# Shaping a nanobody against a YceI family protein

The nanobody covers a patch of its target, a YceI family protein from an unclassified Endozoicomonas, where a short helix and a loop lie between β-strands. This surface offers both hydrophobic side chains and backbone groups that can form hydrogen bonds. All structures and binding outcomes here are computed, and none is measured in the lab.

Target sequence: MRFQPAPINSKGKKMKKILLFLLVLTACGLSNAAQYELNRDISRVSFATVKLEYVIEPASISSLTGSINETGLLTLDIPISGIDTGIGIRNERLNKLFFQSDLFPSAKVSAQISKSLLALGTVVKQLTVPAKVTLYGQTQELEFPVNVVKCGDLLSVASTEPVIIRASQFGVPAKNLTELAKTVGQIPISETVPVNFSLVFSK

Starting nanobody: QLQLVESGGGLVQAGGSMRLSCAASGSISNYIMGWHRQAPGKQRELVAAIYLGRSGYDDSVKGRFTISRDNTKNTVYLQMNSLKVEDTAVYYCARDDSSASGEYTYWGQGTQVTVSS

Numbering is sequential along each chain, not by an antibody scheme. Each design modifies the parent, meaning the best nanobody so far.

## 1. G102P

Gly102 in CDR3 has no steady partner on the target, so what does G102P do?

Computed binding goes up, and this design becomes the parent. Pro102 rests against target Gln112, and its ring may also stiffen a loop that glycine leaves flexible.

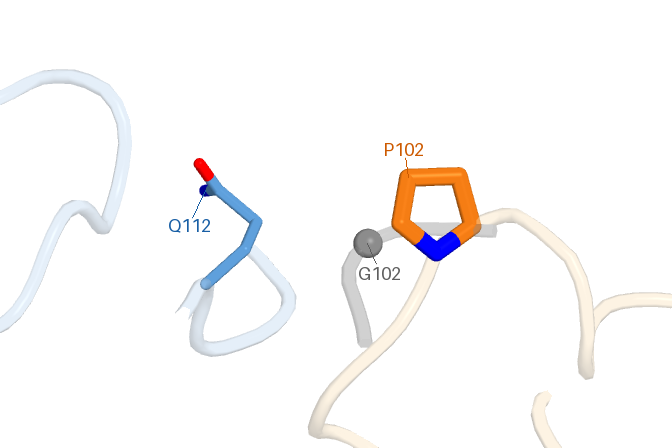
G102P beside target Gln112, with the old side chain gray, the new one orange and the target's residues blue. These views use one predicted model apiece and draw its polar contacts as dashes; the discussion ignores those that don't recur across predictions.

## 2. G56N/A100P

Gly56 in CDR2 grazes target Ala119 and Leu120, while Ala100 in CDR3 meets target Val129. How does G56N/A100P fare?

It is a poorer predicted binder, so the parent stays. Asn56 hydrogen-bonds to the backbone of target Ala119, and Pro100 adds target Ile113, Leu127 and a backbone bond to Ser114. These added contacts do not explain the loss.

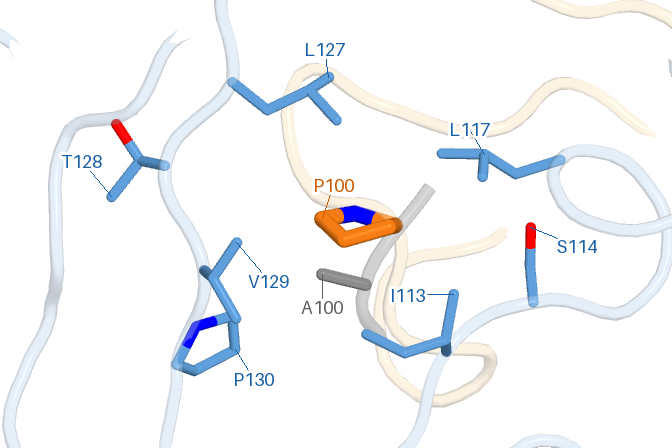
A100P near target Ile113, Ser114, Leu127 and Val129.

## 3. Y31E/A49Y

Tyr31 in CDR1 brushes target Lys125, and Ala49 in CDR2 sits against target Ser116 and Leu120. What follows from Y31E/A49Y?

A large predicted loss follows, with no reliable placement of the nanobody, and neither change is kept. Tyrosine may not fit where alanine's methyl group meets the helix, though Glu31 could contribute.

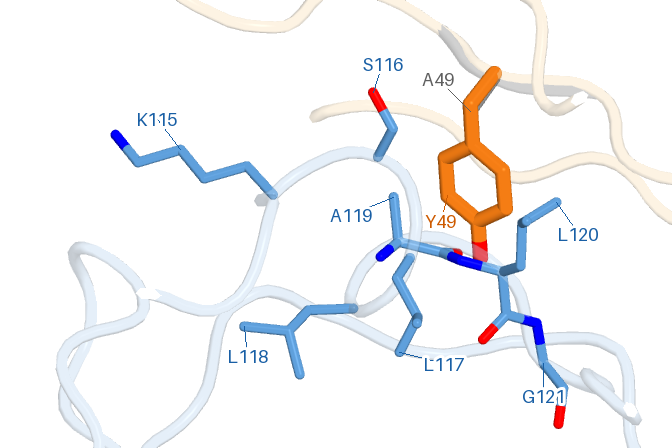
A49Y laid onto the parent's pose, near target Ser116 and Leu120.

## 4. G56L/S99I

Ser99 in CDR3 touches target Leu117 and shares a backbone hydrogen bond with Ser114, while the nanobody's Gly56 skims target Ala119 and Leu120. What about G56L/S99I?

The pair is predicted to destabilize the complex greatly and is dropped. No dependable structure emerges, but either larger side chain might crowd the target's helix.

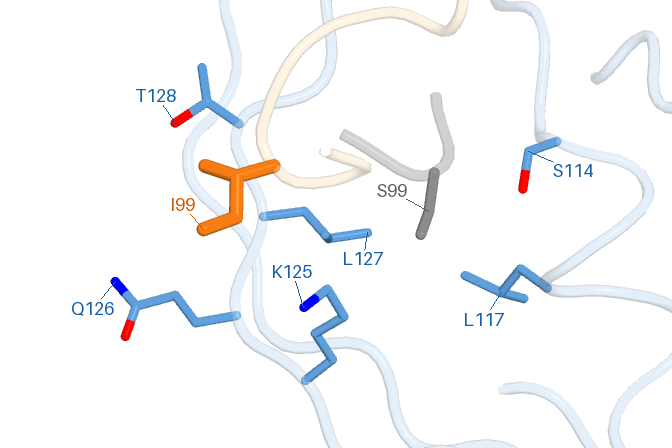
S99I laid onto the parent's pose, near target Ser114 and Leu117.

## 5. N30E/A100H

Asn30 in CDR1 hydrogen-bonds through its backbone to target Lys125, and Ala100 touches target Val129. Where does N30E/A100H lead?

Computed binding is essentially unchanged, and the parent remains. Glu30 keeps the bond, as suits a contact made by backbone. His100 lies against target Ser114, Leu117 and Leu127, suggesting there is some room here.

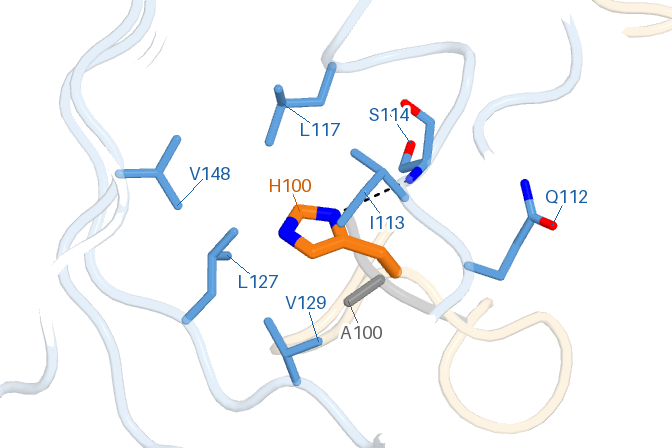
A100H among target Ser114, Leu117, Leu127 and Val129.

## 6. D96S

Asp96 in CDR3 hydrogen-bonds to target Ser114. What happens with D96S?

This single change is computed to be strongly unfavorable and is discarded. The nanobody has no convincing position on the target. Serine can also hydrogen-bond, but probably lacks the reach or negative charge needed here.

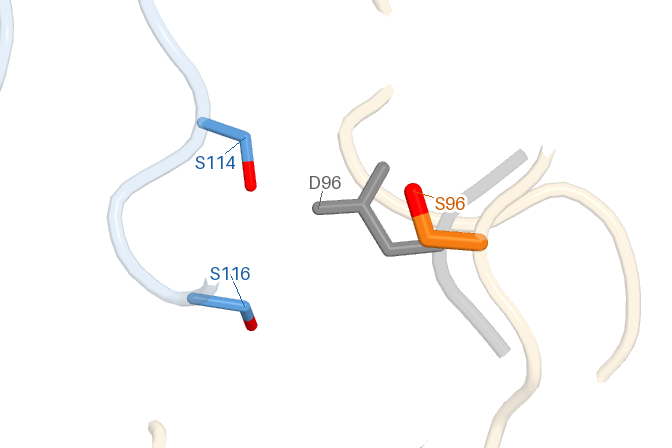
D96S near target Ser114 and Ser116.

## 7. Y51A/S55D

Tyr51 in CDR2 lies across target Leu120, Val123 and Lys125 and hydrogen-bonds to the backbone of Val124. Nearby Ser55 only grazes target Leu120. How does Y51A/S55D compare?

Computed binding falls steeply, no trustworthy pose remains, and the parent stands. Losing tyrosine's ring and hydroxyl is the likelier cause, although the two changes are not separated.

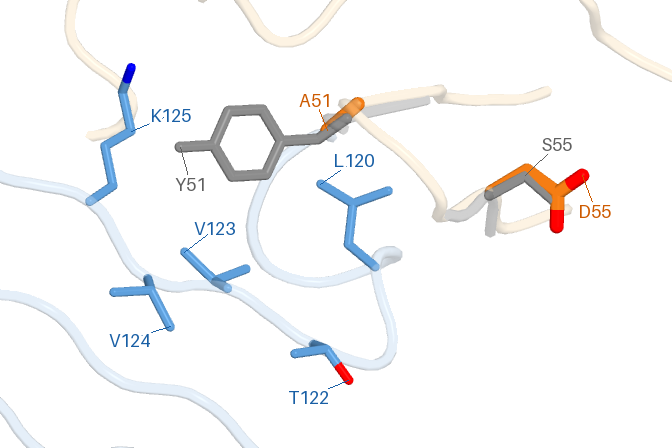
Y51A/S55D near target Leu120, Val123, Val124 and Lys125.

## 8. A49Y/Y51W

Ala49 meets target Ser116 and Leu120, and Tyr51 spans target Leu120 and the strand from Val123 to Lys125. What does A49Y/Y51W bring?

It brings a large predicted loss and is set aside, with its placement uncertain. Tryptophan is aromatic but bulkier and lacks the hydroxyl, while Tyr49 may again be too big.

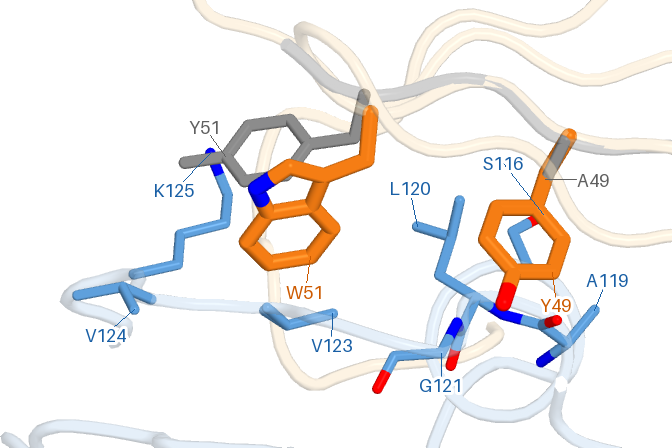
A49Y/Y51W laid onto the parent's pose, near target Ser116, Leu120 and Val124.

## 9. S98N/A100L

Ser98 in CDR3 makes glancing contact with target Leu127, Thr128 and Pro130, and Ala100 rests on target Val129. What is the effect of S98N/A100L?

The pair is predicted to stabilize the complex, giving a new parent. Asn98 hydrogen-bonds to target Lys125 and pairs its backbone with Thr128. Leu100 nestles among target Ile113, Leu117, Leu127 and Val129, with backbone bonds to Ser114 and Thr128.

Elsewhere, Asp96 gains a salt bridge to target Lys125, and Ile32 loses touch with target Ser116. CDR3 seems better aligned with the target's strand, though neither change can take the credit alone.

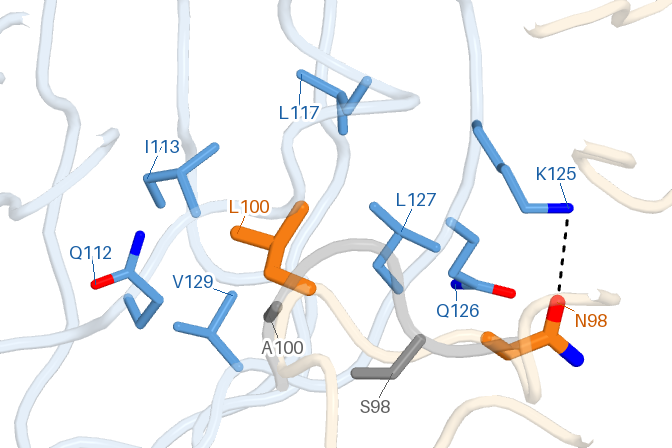
S98N/A100L among target Ile113, Leu117, Lys125, Leu127 and Val129.

## 10. N98S/S101Y

Asn98 now bonds to target Lys125 and Thr128, while Ser101 in CDR3 touches target Pro130. How does N98S/S101Y turn out?

It is a much poorer predicted binder and is not kept. Tyr101 adds a hydrogen bond to target Glu143, but Ser98 merely leans on target Leu127. Asp96 loses its salt bridge, and Ser99 its bond to target Thr128. The polar network around Asn98 probably outweighs the new contact.

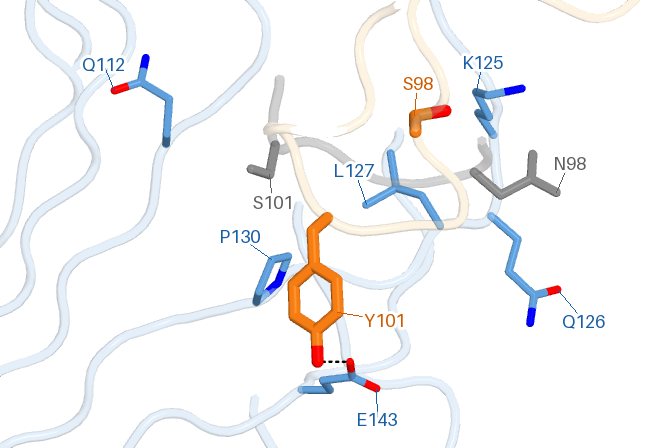
N98S/S101Y near target Lys125, Leu127, Pro130 and Glu143.

## 11. A49W/I50M

Ala49 abuts target Ser116 and Leu120, and its neighbor Ile50 scarcely reaches that leucine. What comes of A49W/I50M?

Computed binding goes down sharply, no credible pose emerges, and the parent is retained. Every design that enlarges Ala49 fares this way, suggesting a tight space, although each carries a second change.

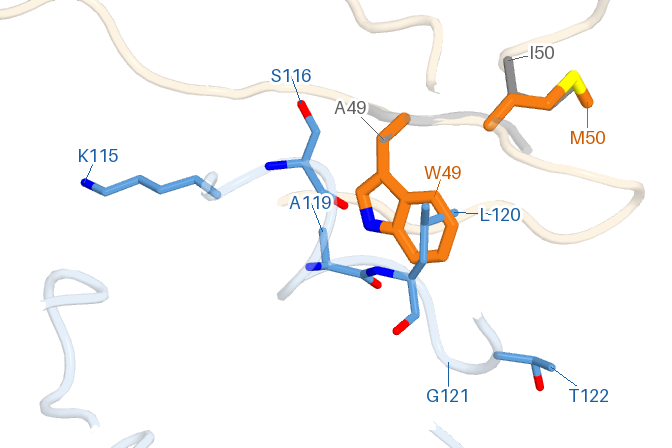
A49W/I50M laid onto the parent's pose, near target Ser116 and Leu120.

## 12. P102L

Pro102 lies against target Gln112. What if it becomes leucine, in P102L?

The result is a predicted loss, so proline stays. Leu102 gives up that contact and only brushes target Ser114. Since proline outranks both glycine and leucine, its compact, rigid ring probably matters more than hydrophobicity.

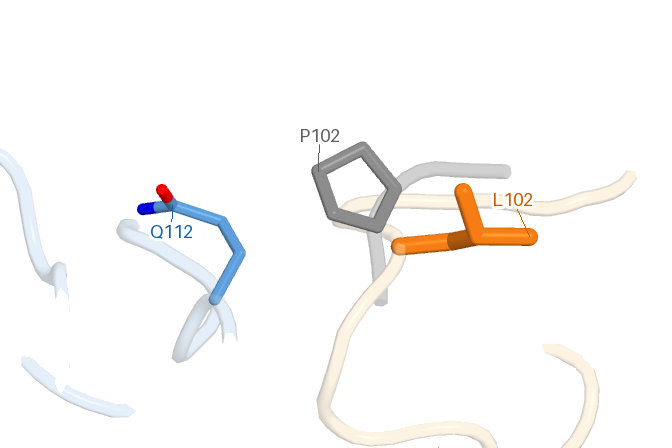
P102L beside target Gln112.

## 13. Y51Q/R54Y

Tyr51 covers target Leu120 and Val123 to Lys125, and Arg54 in CDR2 leans on target Thr122. How does the complex respond to Y51Q/R54Y?

The changes are computed to be highly unfavorable and are dropped. Tyr54 still touches target Thr122. Gln51 keeps the bond to target Val124 and contact with Lys125, but loses the rest of the ring's packing, and two CDR3 contacts also disappear. The hydrogen bond alone appears insufficient.

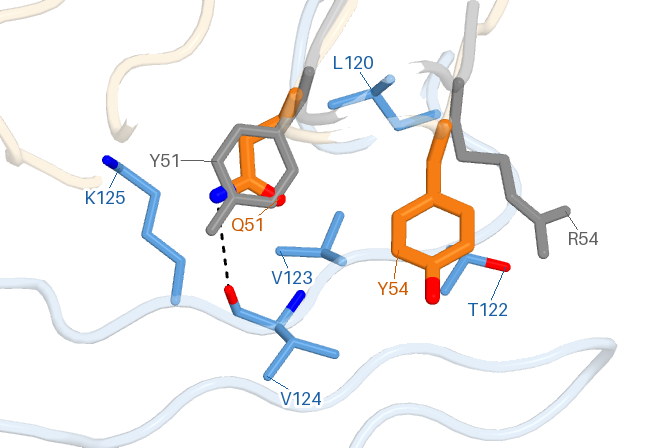
Y51Q/R54Y near target Leu120, Thr122, Val124 and Lys125.

## 14. I32Y/Y51K

Ile32 in CDR1 contacts target Leu117, Leu120 and Lys125, sharing the latter two with the nanobody's Tyr51. What does I32Y/Y51K do?

It is predicted to destabilize the complex severely, leaving the pose unresolved and the parent in place. Lys51 would bring a positive charge near target Lys125, and Tyr32 may crowd the leucines. Either could be responsible.

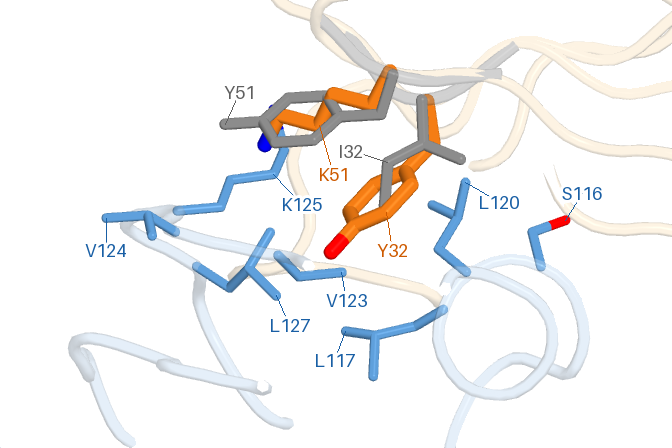
I32Y/Y51K laid onto the parent's pose, near target Leu117, Leu120 and Lys125.

## 15. R54D/L100A

Arg54 rests on target Thr122, and Leu100 touches target Ile113, Leu117, Leu127 and Val129. Where does R54D/L100A land?

It yields a large predicted gain and becomes the parent. Asp54 hydrogen-bonds to the backbone of target Gly121 and Thr122, plausibly because a short carboxylate suits backbone NH groups at the loop's end.

Ala100 gives up leucine's packing but keeps the backbone bonds to target Ser114 and Thr128. Pro102 now also reaches target Ile113 and Ser114, and Ile32 regains target Ser116. Bulk at position 100 thus seems dispensable, though each change's share of the gain is unknown.

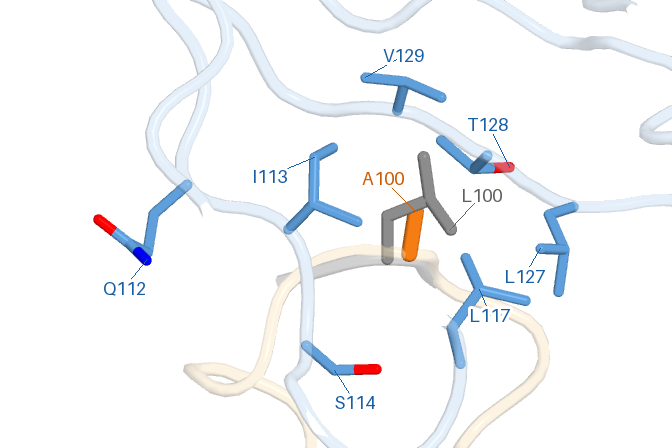
L100A among target Ile113, Ser114, Leu117, Leu127 and Thr128.

## 16. S101A

Ser101 sits against target Pro130. What happens when S101A removes its hydroxyl?

Computed binding goes down, so serine is retained. Ala101 still meets target Pro130, but Asp96 and Asn98 both let go of target Lys125 as CDR3 rearranges its hydrogen bonds, some toward target Ser114. The hydroxyl may help shape the loop indirectly.

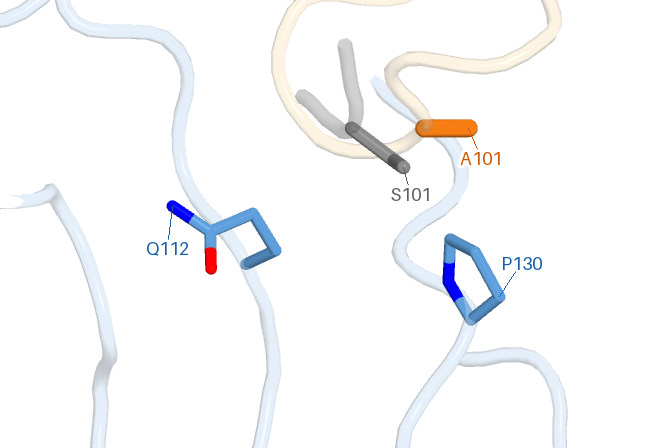
S101A near target Gln112 and Pro130.

## What this target wants from a binder

Design 15 is the best overall and a far better predicted binder than the start. It carries R54D/S98N/G102P, with position 100 back at alanine.

Final nanobody: QLQLVESGGGLVQAGGSMRLSCAASGSISNYIMGWHRQAPGKQRELVAAIYLGDSGYDDSVKGRFTISRDNTKNTVYLQMNSLKVEDTAVYYCARDDNSASPEYTYWGQGTQVTVSS

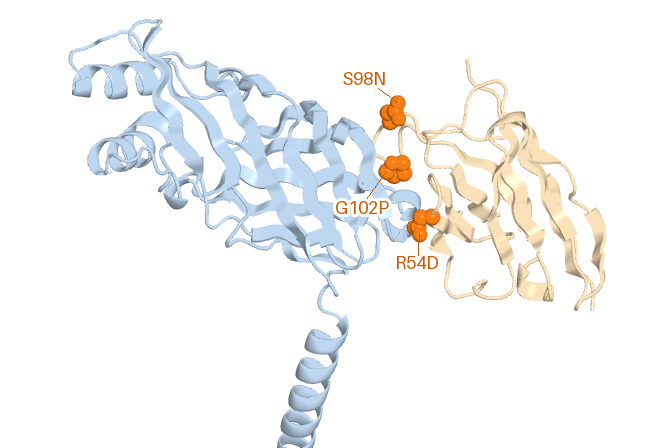
The whole final complex, with the target pale blue, the nanobody pale orange and side chains that differ from the start as orange spheres.

Around target Leu120, the predictions favor a nanobody with an aliphatic Ile32, a small Ala49 and Tyr51, which supplies both a broad ring and a hydrogen bond. The best design also places a short acidic side chain, Asp54, against the backbone of target Gly121 and Thr122.

In CDR3, they favor an acidic Asp96 and a polar Asn98 facing target Lys125, small serines at 99 and 101, and a rigid Pro102. Alanine suffices at 100, where the backbone bonds to target Ser114 and Thr128.

They argue against serine at 96, alanine at 101 and leucine at 102, each tested alone. On the less direct evidence of paired changes, they also discourage enlarging Ala49, Gly56 or Ser99, or replacing Tyr51.